Tuning a minibinder against shikimate kinase

The target is shikimate kinase from Bacillaceae.

Target sequence: MHSIYLVGFMGSGKTSIAKGLQQWLRMETYDTDALIEANYGQSIPKIFAEDGEETFRQYETNTLKQTVQEDAIVATGGGIVEREENRSWLKEHGIVIFLETSWDEINRRLIHDTSRPIWNNQNRDKHALLHRRTPLYEEVADKTVITDDKSVEQICDEIIAFVHKIEKD

Starting binder: MSKKEKEAEVIIDFLDDISDYFLDLFKENGFTVDSLAEETGGKINRKAIYKALAKIIEEIRKKQ

The two are predicted to dock like this:
């Protein structure tokens, strides 16, 4: 079975969905950020602090291209679609699922998880970022799955049905 | 805007670029953006905030 790549904005549930898919498909799960840390021997914040954000993006690209092409579920960072090189690679490899979560649902998750009062300027900037990135996620995706008001099981069922359909064709 | 609010913005910007892995790691260990901002010591320099986040992750991983 081709590897499944999960893309989406922060808070879309990529890691939770990857774990759910692992149980149903009996495939190993990977996270590109965890792989970056293993490959380069440093935590992501330390890479940002010492080597800079551009170096992190290069490490992210290198790590993406080294992911297992068969029988794996790969959760990716929210920014993985920013580089054209990554988008071109994703279009040519594996099965890419866009986990689409509405701004309202993402915003609710940020409020509850951060215990932080919402302030208007930061929320507007993140809404604009989501809006700008959405076409990039759609560009690479073989399937878009809307996550709003769905359980992990329901989302996994949709992904599995799609993957089985593609693998039989 | 307070130092904590500015620091929280840097932390949130960082989380936007990475996978849910780090968000989940912090959340499972009882951190919020506000508590991370307190642990990073009220710095406004991005490099200093990233260094502090790295130390927090190291401490979480030592306890596991």
């Amino acid at each position: 079975m081709h590897s499944i790549y999960l893309v989406g904005f922060m808070g879309s549930g990529k890691t939770s969905i990857a774990k759910g898919l692992q149980q149903w498909l009996r495939m190993e799960t990977y996270d590109t950020d965890a792989l970056i840390e293993a490959n380069y021997g440093q935590s992501i914040p330390k890479i940002f602090a010492e080597d800079g954000e551009e170096t992190f993006r290069q490490y992210e690209t290198n790590t993406l291209k080294q992911t297992v092409q068969e029988d794996a579920i790969v959760a990716t960072g929210g920014g993985i679609v920013e580089r054209e090189e990554n988008r071109s690679w994703l279009k040519e490899h594996g099965i890419v699922i866009f986990l689409e979560t509405s701004w309202d649902e993402i915003n609710r998750r940020l409020i509850h998880d951060t215990s932080r009062p919402i302030w208007n300027n930061q929320n507007r900037d993140k809404h604009a970022l989501l809006h700008r990135r959405t076409p990039l996620y759609e560009e690479v995706a073989d399937k878009t799955v809307i996550t709003d008001d769905k359980s992990v099981e329901q989302i996994c069922d949709e992904i599995i049905a799609f993957v089985h359909k593609i693998e039989k064709d | 805007m307070s130092k904590k609010e500015k620091e929280a913005e840097v932390i949130i910007d960082f989380l936007d670029d990475i996978s849910d892995y780090f968000l989940d790691l912090f959340k499972e260990n009882g951190f919020t953006v506000d508590s991370l901002a307190e642990e990073t010591g009220g710095k406004i320099n991005r490099k200093a905030i990233y260094k502090a986040l790295a130390k927090i992750i190291e401490e979480i991983r030592k306890k596991q």

All structures and binding effects here are model predictions, so experiments might show something different.

The first candidate is D17H. The binder's D17, in helix 1, lies against the target's R57 and forms salt bridges with both R57 and R133. Introducing D17H is predicted to lower binding, so the starting binder remains the working design. The variant cannot be placed on the target with confidence, but a mostly neutral histidine is probably a poor substitute for a negative charge between two arginines.

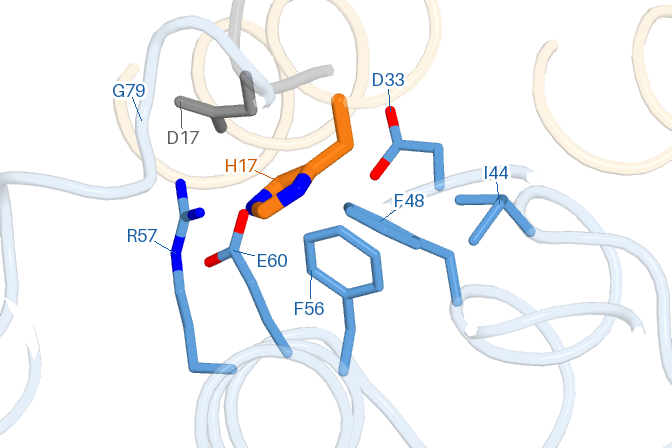
D17H laid onto the working design's pose near target F56, R57 and E60, with the old side chain gray, the new one orange and target residues blue. In every panel, a dashed line is a polar contact in that particular model; the text follows the consensus of the predictions, so the two can differ.

Next is L53D, in binder helix 4, where the leucine rests on the target's P45. Predicted binding after L53D: reduced, tentatively. The leucine stays. No reliable bound structure emerges, though the likely trouble is that proline's nonpolar ring offers a carboxylate nothing in return for shedding water.

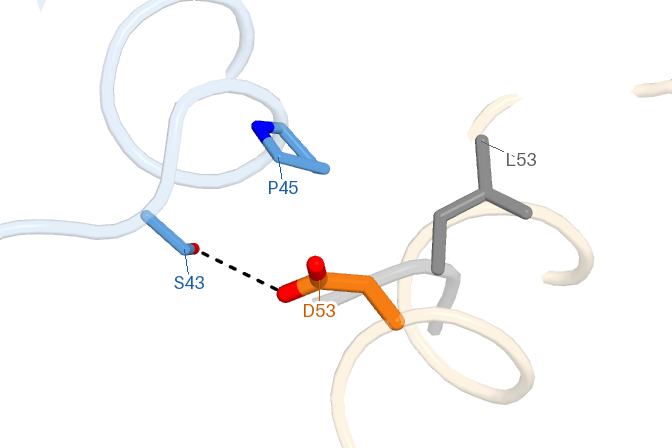
L53D beside target S43 and P45.

D20N alters the start of binder helix 2, where the aspartate hydrogen-bonds to the backbone of target G11, G13 and K14. Were the binder to take on D20N, the expected result would be weaker binding, so it is set aside. Its pose is uncertain. Asparagine keeps the shape but drops the charge, which suggests that this cluster of backbone NH groups prefers an anion.

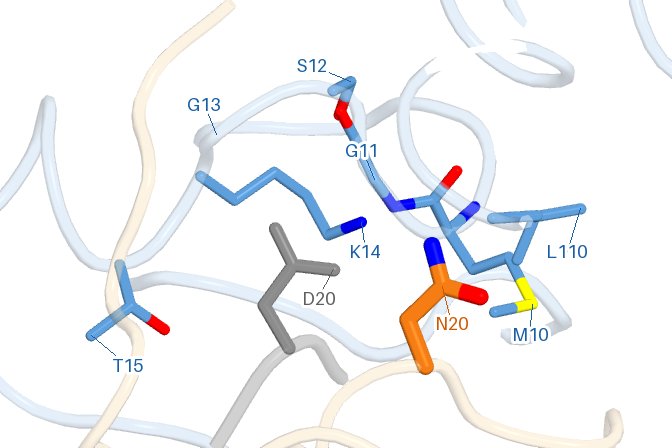
D20N overlaid on the working design's pose, with target G11, G13, K14 and T15.

F22I replaces a helix 2 phenylalanine that touches target D33, E37 and I44. With F22I, computed binding comes out far stronger than for the working design, and the replacement is carried forward. I22 keeps only the I44 contact. The binder's Y21 now meets target D33 and hydrogen-bonds to E37, and binder D17 gains a backbone hydrogen bond with target G79, although binder Y50 loses its bond to target E53. Removing the bulky ring plausibly lets Y21, with its polar hydroxyl, take over the acidic patch.

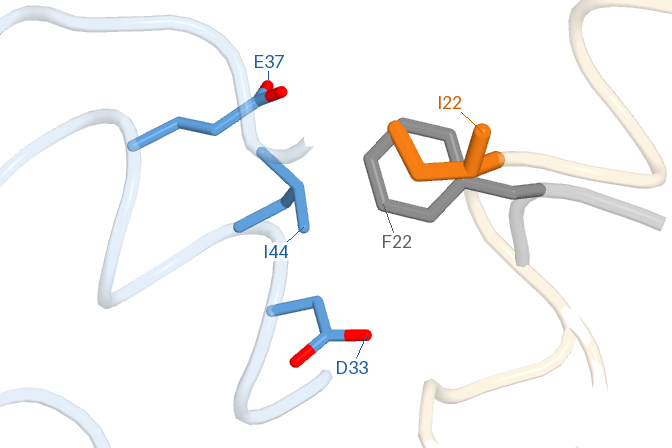
F22I among target D33, E37 and I44.

E7A shortens a helix 1 glutamate that has no lasting contact with the target. The E7A variant is predicted to engage the target more strongly than the working design does, and takes its place. Alanine makes no steady contact either, so the interface does not explain the gain. Its preference for helices may help.

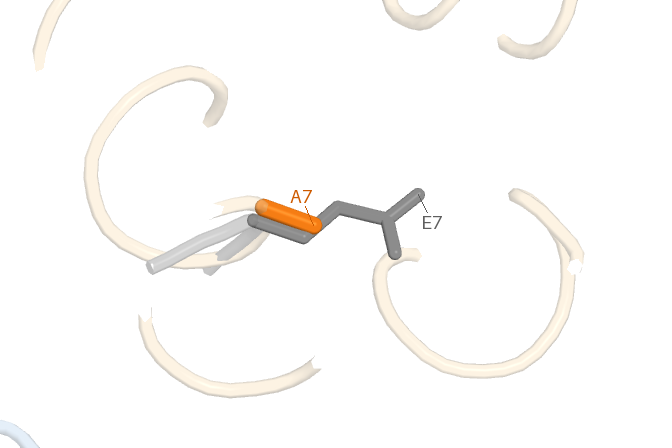
E7A, with no target residue near enough to draw.

E9D trims another helix 1 glutamate, this one lying against target Q122. If I had to sum up its predicted effect in a word, it'd be neutral. E9 stays. Aspartate still reaches Q122, so the extra length seems dispensable.

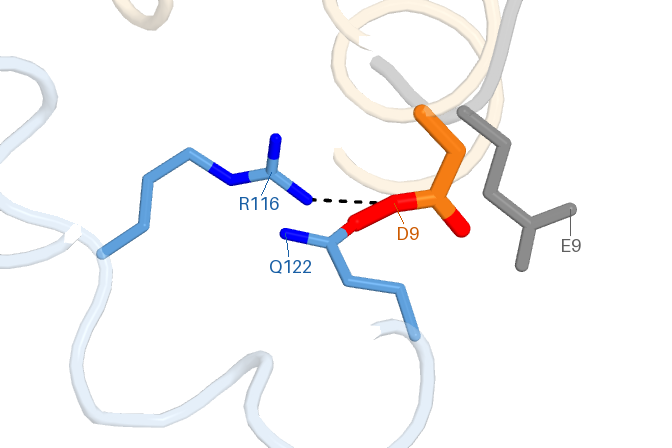
E9D with target R116 and Q122.

In binder helix 4, K47I replaces a lysine that leans on target A49. Introducing K47I is expected to lower binding sharply, and the lysine is retained. There is no dependable pose to inspect. Perhaps a short, branched side chain cannot reproduce lysine's flexible reach or charged tip.

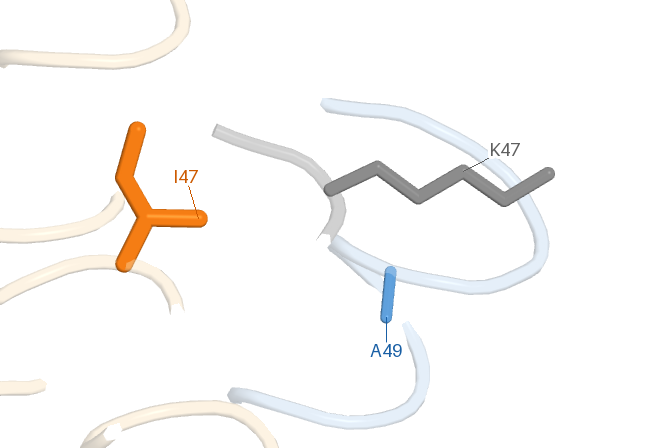
K47I superimposed on the working design's pose beside target A49.

K47F puts an aromatic ring in place of the same lysine, next to target A49. Modelled binding after K47F: greatly reduced, tentatively. This candidate is dropped too, and its placement is equally unclear. With two different hydrophobic residues faring badly, lysine's charge or flexibility probably matters more than added nonpolar surface.

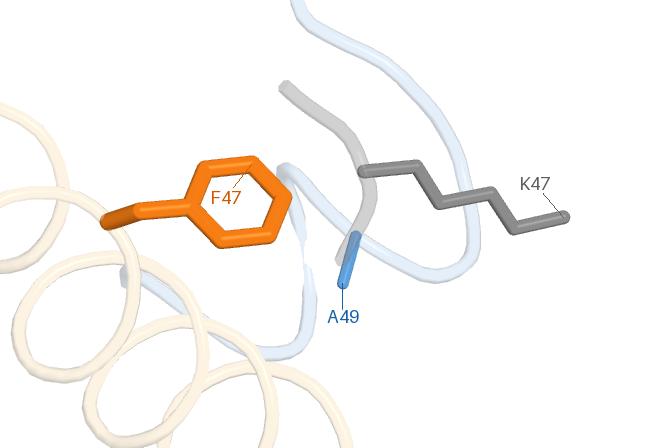
K47F laid onto the working design's pose next to target A49.

D16Y changes a helix 1 aspartate that touches target K126 and L129, forms a salt bridge with K126, and hydrogen-bonds through its backbone to R133. Were the binder to take on D16Y, the predicted result would be a large loss of binding, so D16 remains. The complex is too uncertain to read contacts from, but tyrosine removes the charge and may be too big for this spot.

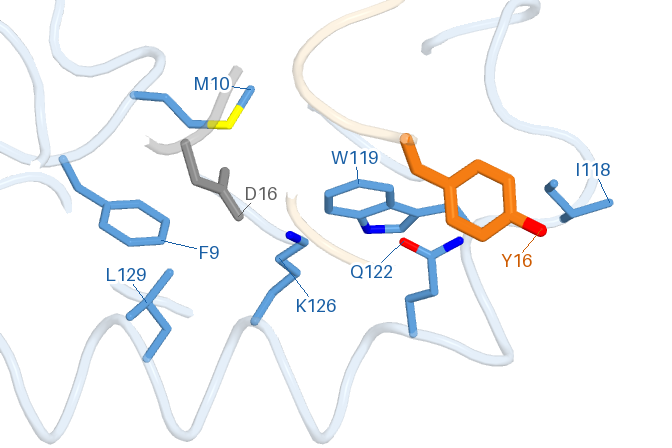
D16Y overlaid on the working design's pose among target M10, W119, K126 and L129.

I22Y revisits binder position 22, where isoleucine sits against target I44. With I22Y, predicted binding comes out weaker than for the working design, which keeps its isoleucine. Tyrosine touches target E37, I44 and P45, and hydrogen-bonds to E37 and the I44 backbone. More contacts need not mean a better fit: both aromatic residues trail isoleucine here, suggesting that the site suits a compact aliphatic group.

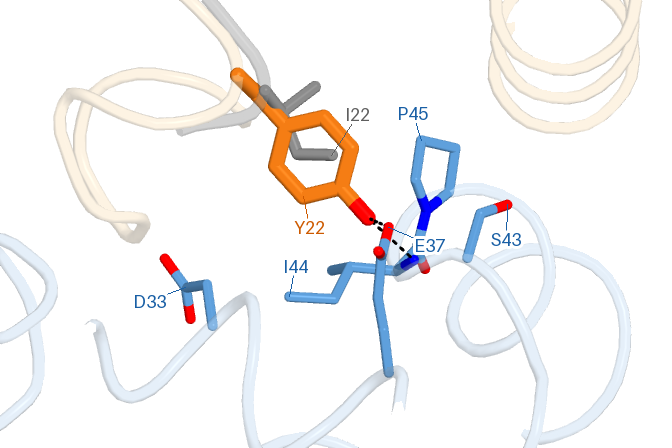
I22Y with target E37, I44 and P45.

E9K reverses the charge of the binder glutamate next to target Q122. In the prediction, the E9K variant engages the target about as strongly as the working design, and it is not adopted. Lysine keeps the Q122 contact and adds a salt bridge to target D125. That pair may gain little because water competes for both charges.

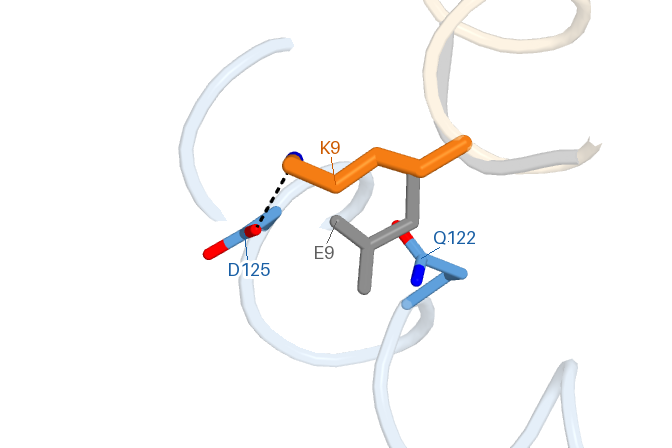
E9K near target Q122 and D125.

E9Q gives that same neighbor of target Q122 an uncharged amide. In a word, the computed effect is neutral, and the working design stands. The Q122 contact persists. Negative, positive and neutral side chains all perform alike, so charge appears unimportant at binder position 9.

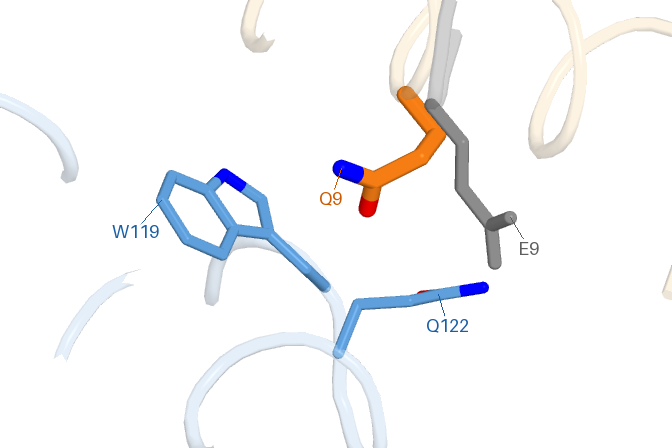
E9Q alongside target W119 and Q122.

I57V removes one carbon from a helix 4 isoleucine that contacts target S43 and P45. Introducing I57V is predicted to raise binding, and it joins F22I and E7A in the working design. Valine touches only P45. Elsewhere, binder I22 now reaches target P45 too, and binder D34 settles against target S115 with a hydrogen bond. The smaller side chain may let the whole binder seat itself a little differently.

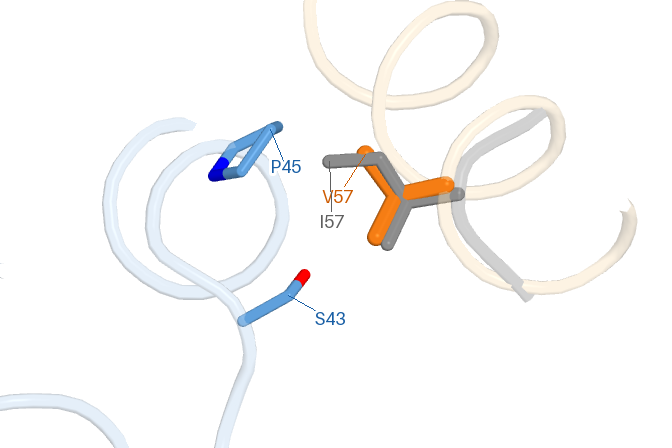
I57V beside target S43 and P45.

L53F enlarges the binder leucine that also rests on target P45. Predicted binding after L53F: much reduced, tentatively. Leucine is kept. Phenylalanine still meets P45, but binder A8 and T32 lose touch with target I118 and D113, respectively, and binder D34 loses its hydrogen bond to target S115. The ring may act as a wedge, shifting other parts of the interface.

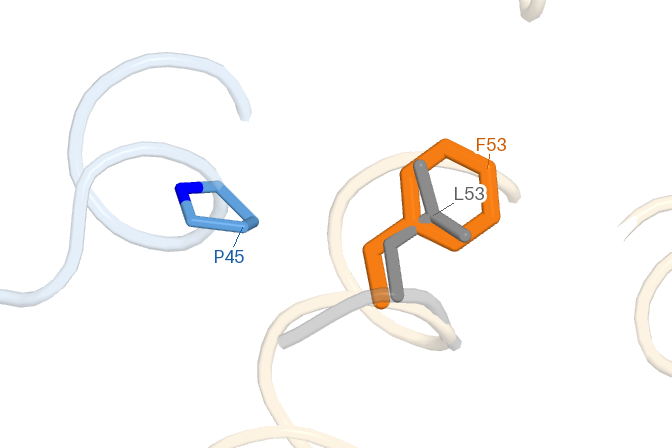
L53F next to target P45.

A48D adds a charge at a helix 4 alanine with no persistent target contact. Were the binder to take on A48D, the expected result would be essentially no change in binding, so A48 stays. The aspartate finds no steady partner either. Binder A8, D20 and T32 lose contact with target I118, T15 and D113, respectively, and binder K4 comes near the similarly charged target R116. These shifts apparently cost little overall.

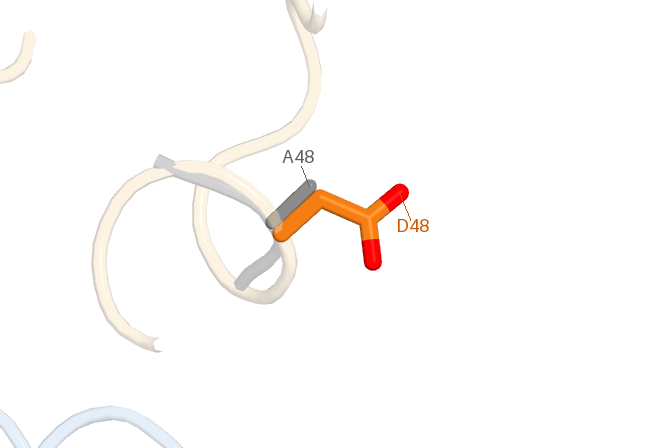
A48D, with no target residue within drawing distance.

D13Y replaces a helix 1 aspartate that forms a salt bridge with target K126. With D13Y, modelled binding comes out far weaker than for the working design, and the aspartate is retained. Tyrosine only grazes target E53, and binder A8 and T32 again part from target I118 and D113. Those two contacts also vanish with A48D at no clear cost, so the missing salt bridge is the likelier cause.

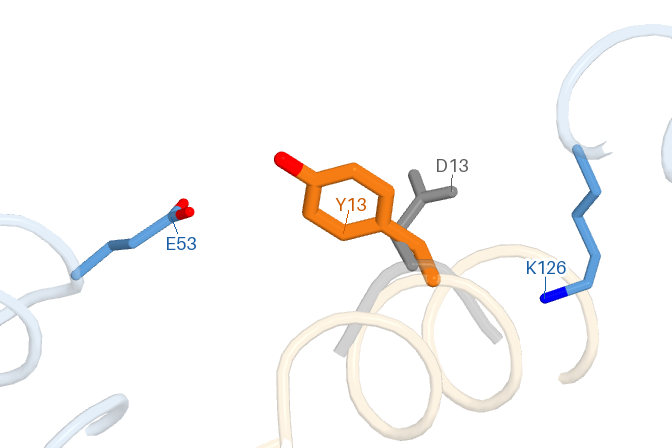
D13Y with target E53 and K126.

The best design overall is E7A+F22I+I57V. It is predicted to bind far better than the starting binder, and its interface is modelled with confidence.

Final binder: MSKKEKAAEVIIDFLDDISDYILDLFKENGFTVDSLAEETGGKINRKAIYKALAKIVEEIRKKQ

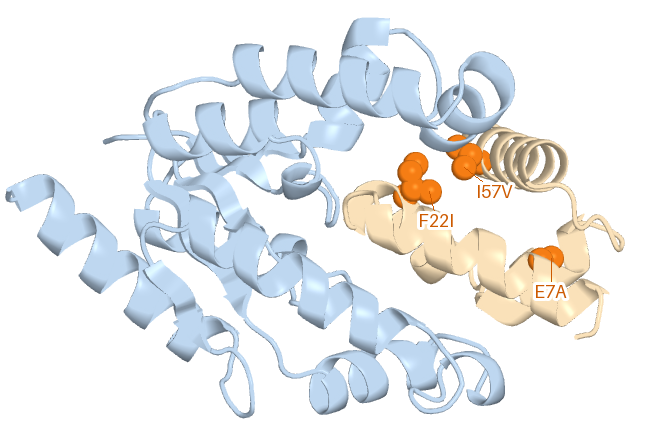
The whole final complex, with the target pale blue, the binder pale orange and the side chains that differ from the start as orange spheres.

For this target, the predictions favor short acidic side chains along the end of binder helix 1 and the start of helix 2. Binder D13 and D16 pair with target K126, and binder D17 with target R57 and R133. Aspartate also beats asparagine at binder position 20, which lies against target T15 in the final model. Between them, binder I18 hydrogen-bonds through its backbone to target G78 and binder S19 bonds to target D31 and D33, though neither position is varied here.

Around target I44 and P45, the predictions favor modest aliphatic side chains: isoleucine at binder position 22, leucine at 53 and valine at 57, with binder Y21 covering the nearby target D33 and E37. They also prefer lysine at binder position 47 and alanine at 7, while position 9 accepts several polar residues and 48 tolerates aspartate. The replacements to avoid, by these predictions, are those that remove the key negative charges, put aromatic rings at 22 or 53, set an acid against the target's P45, or make position 47 hydrophobic.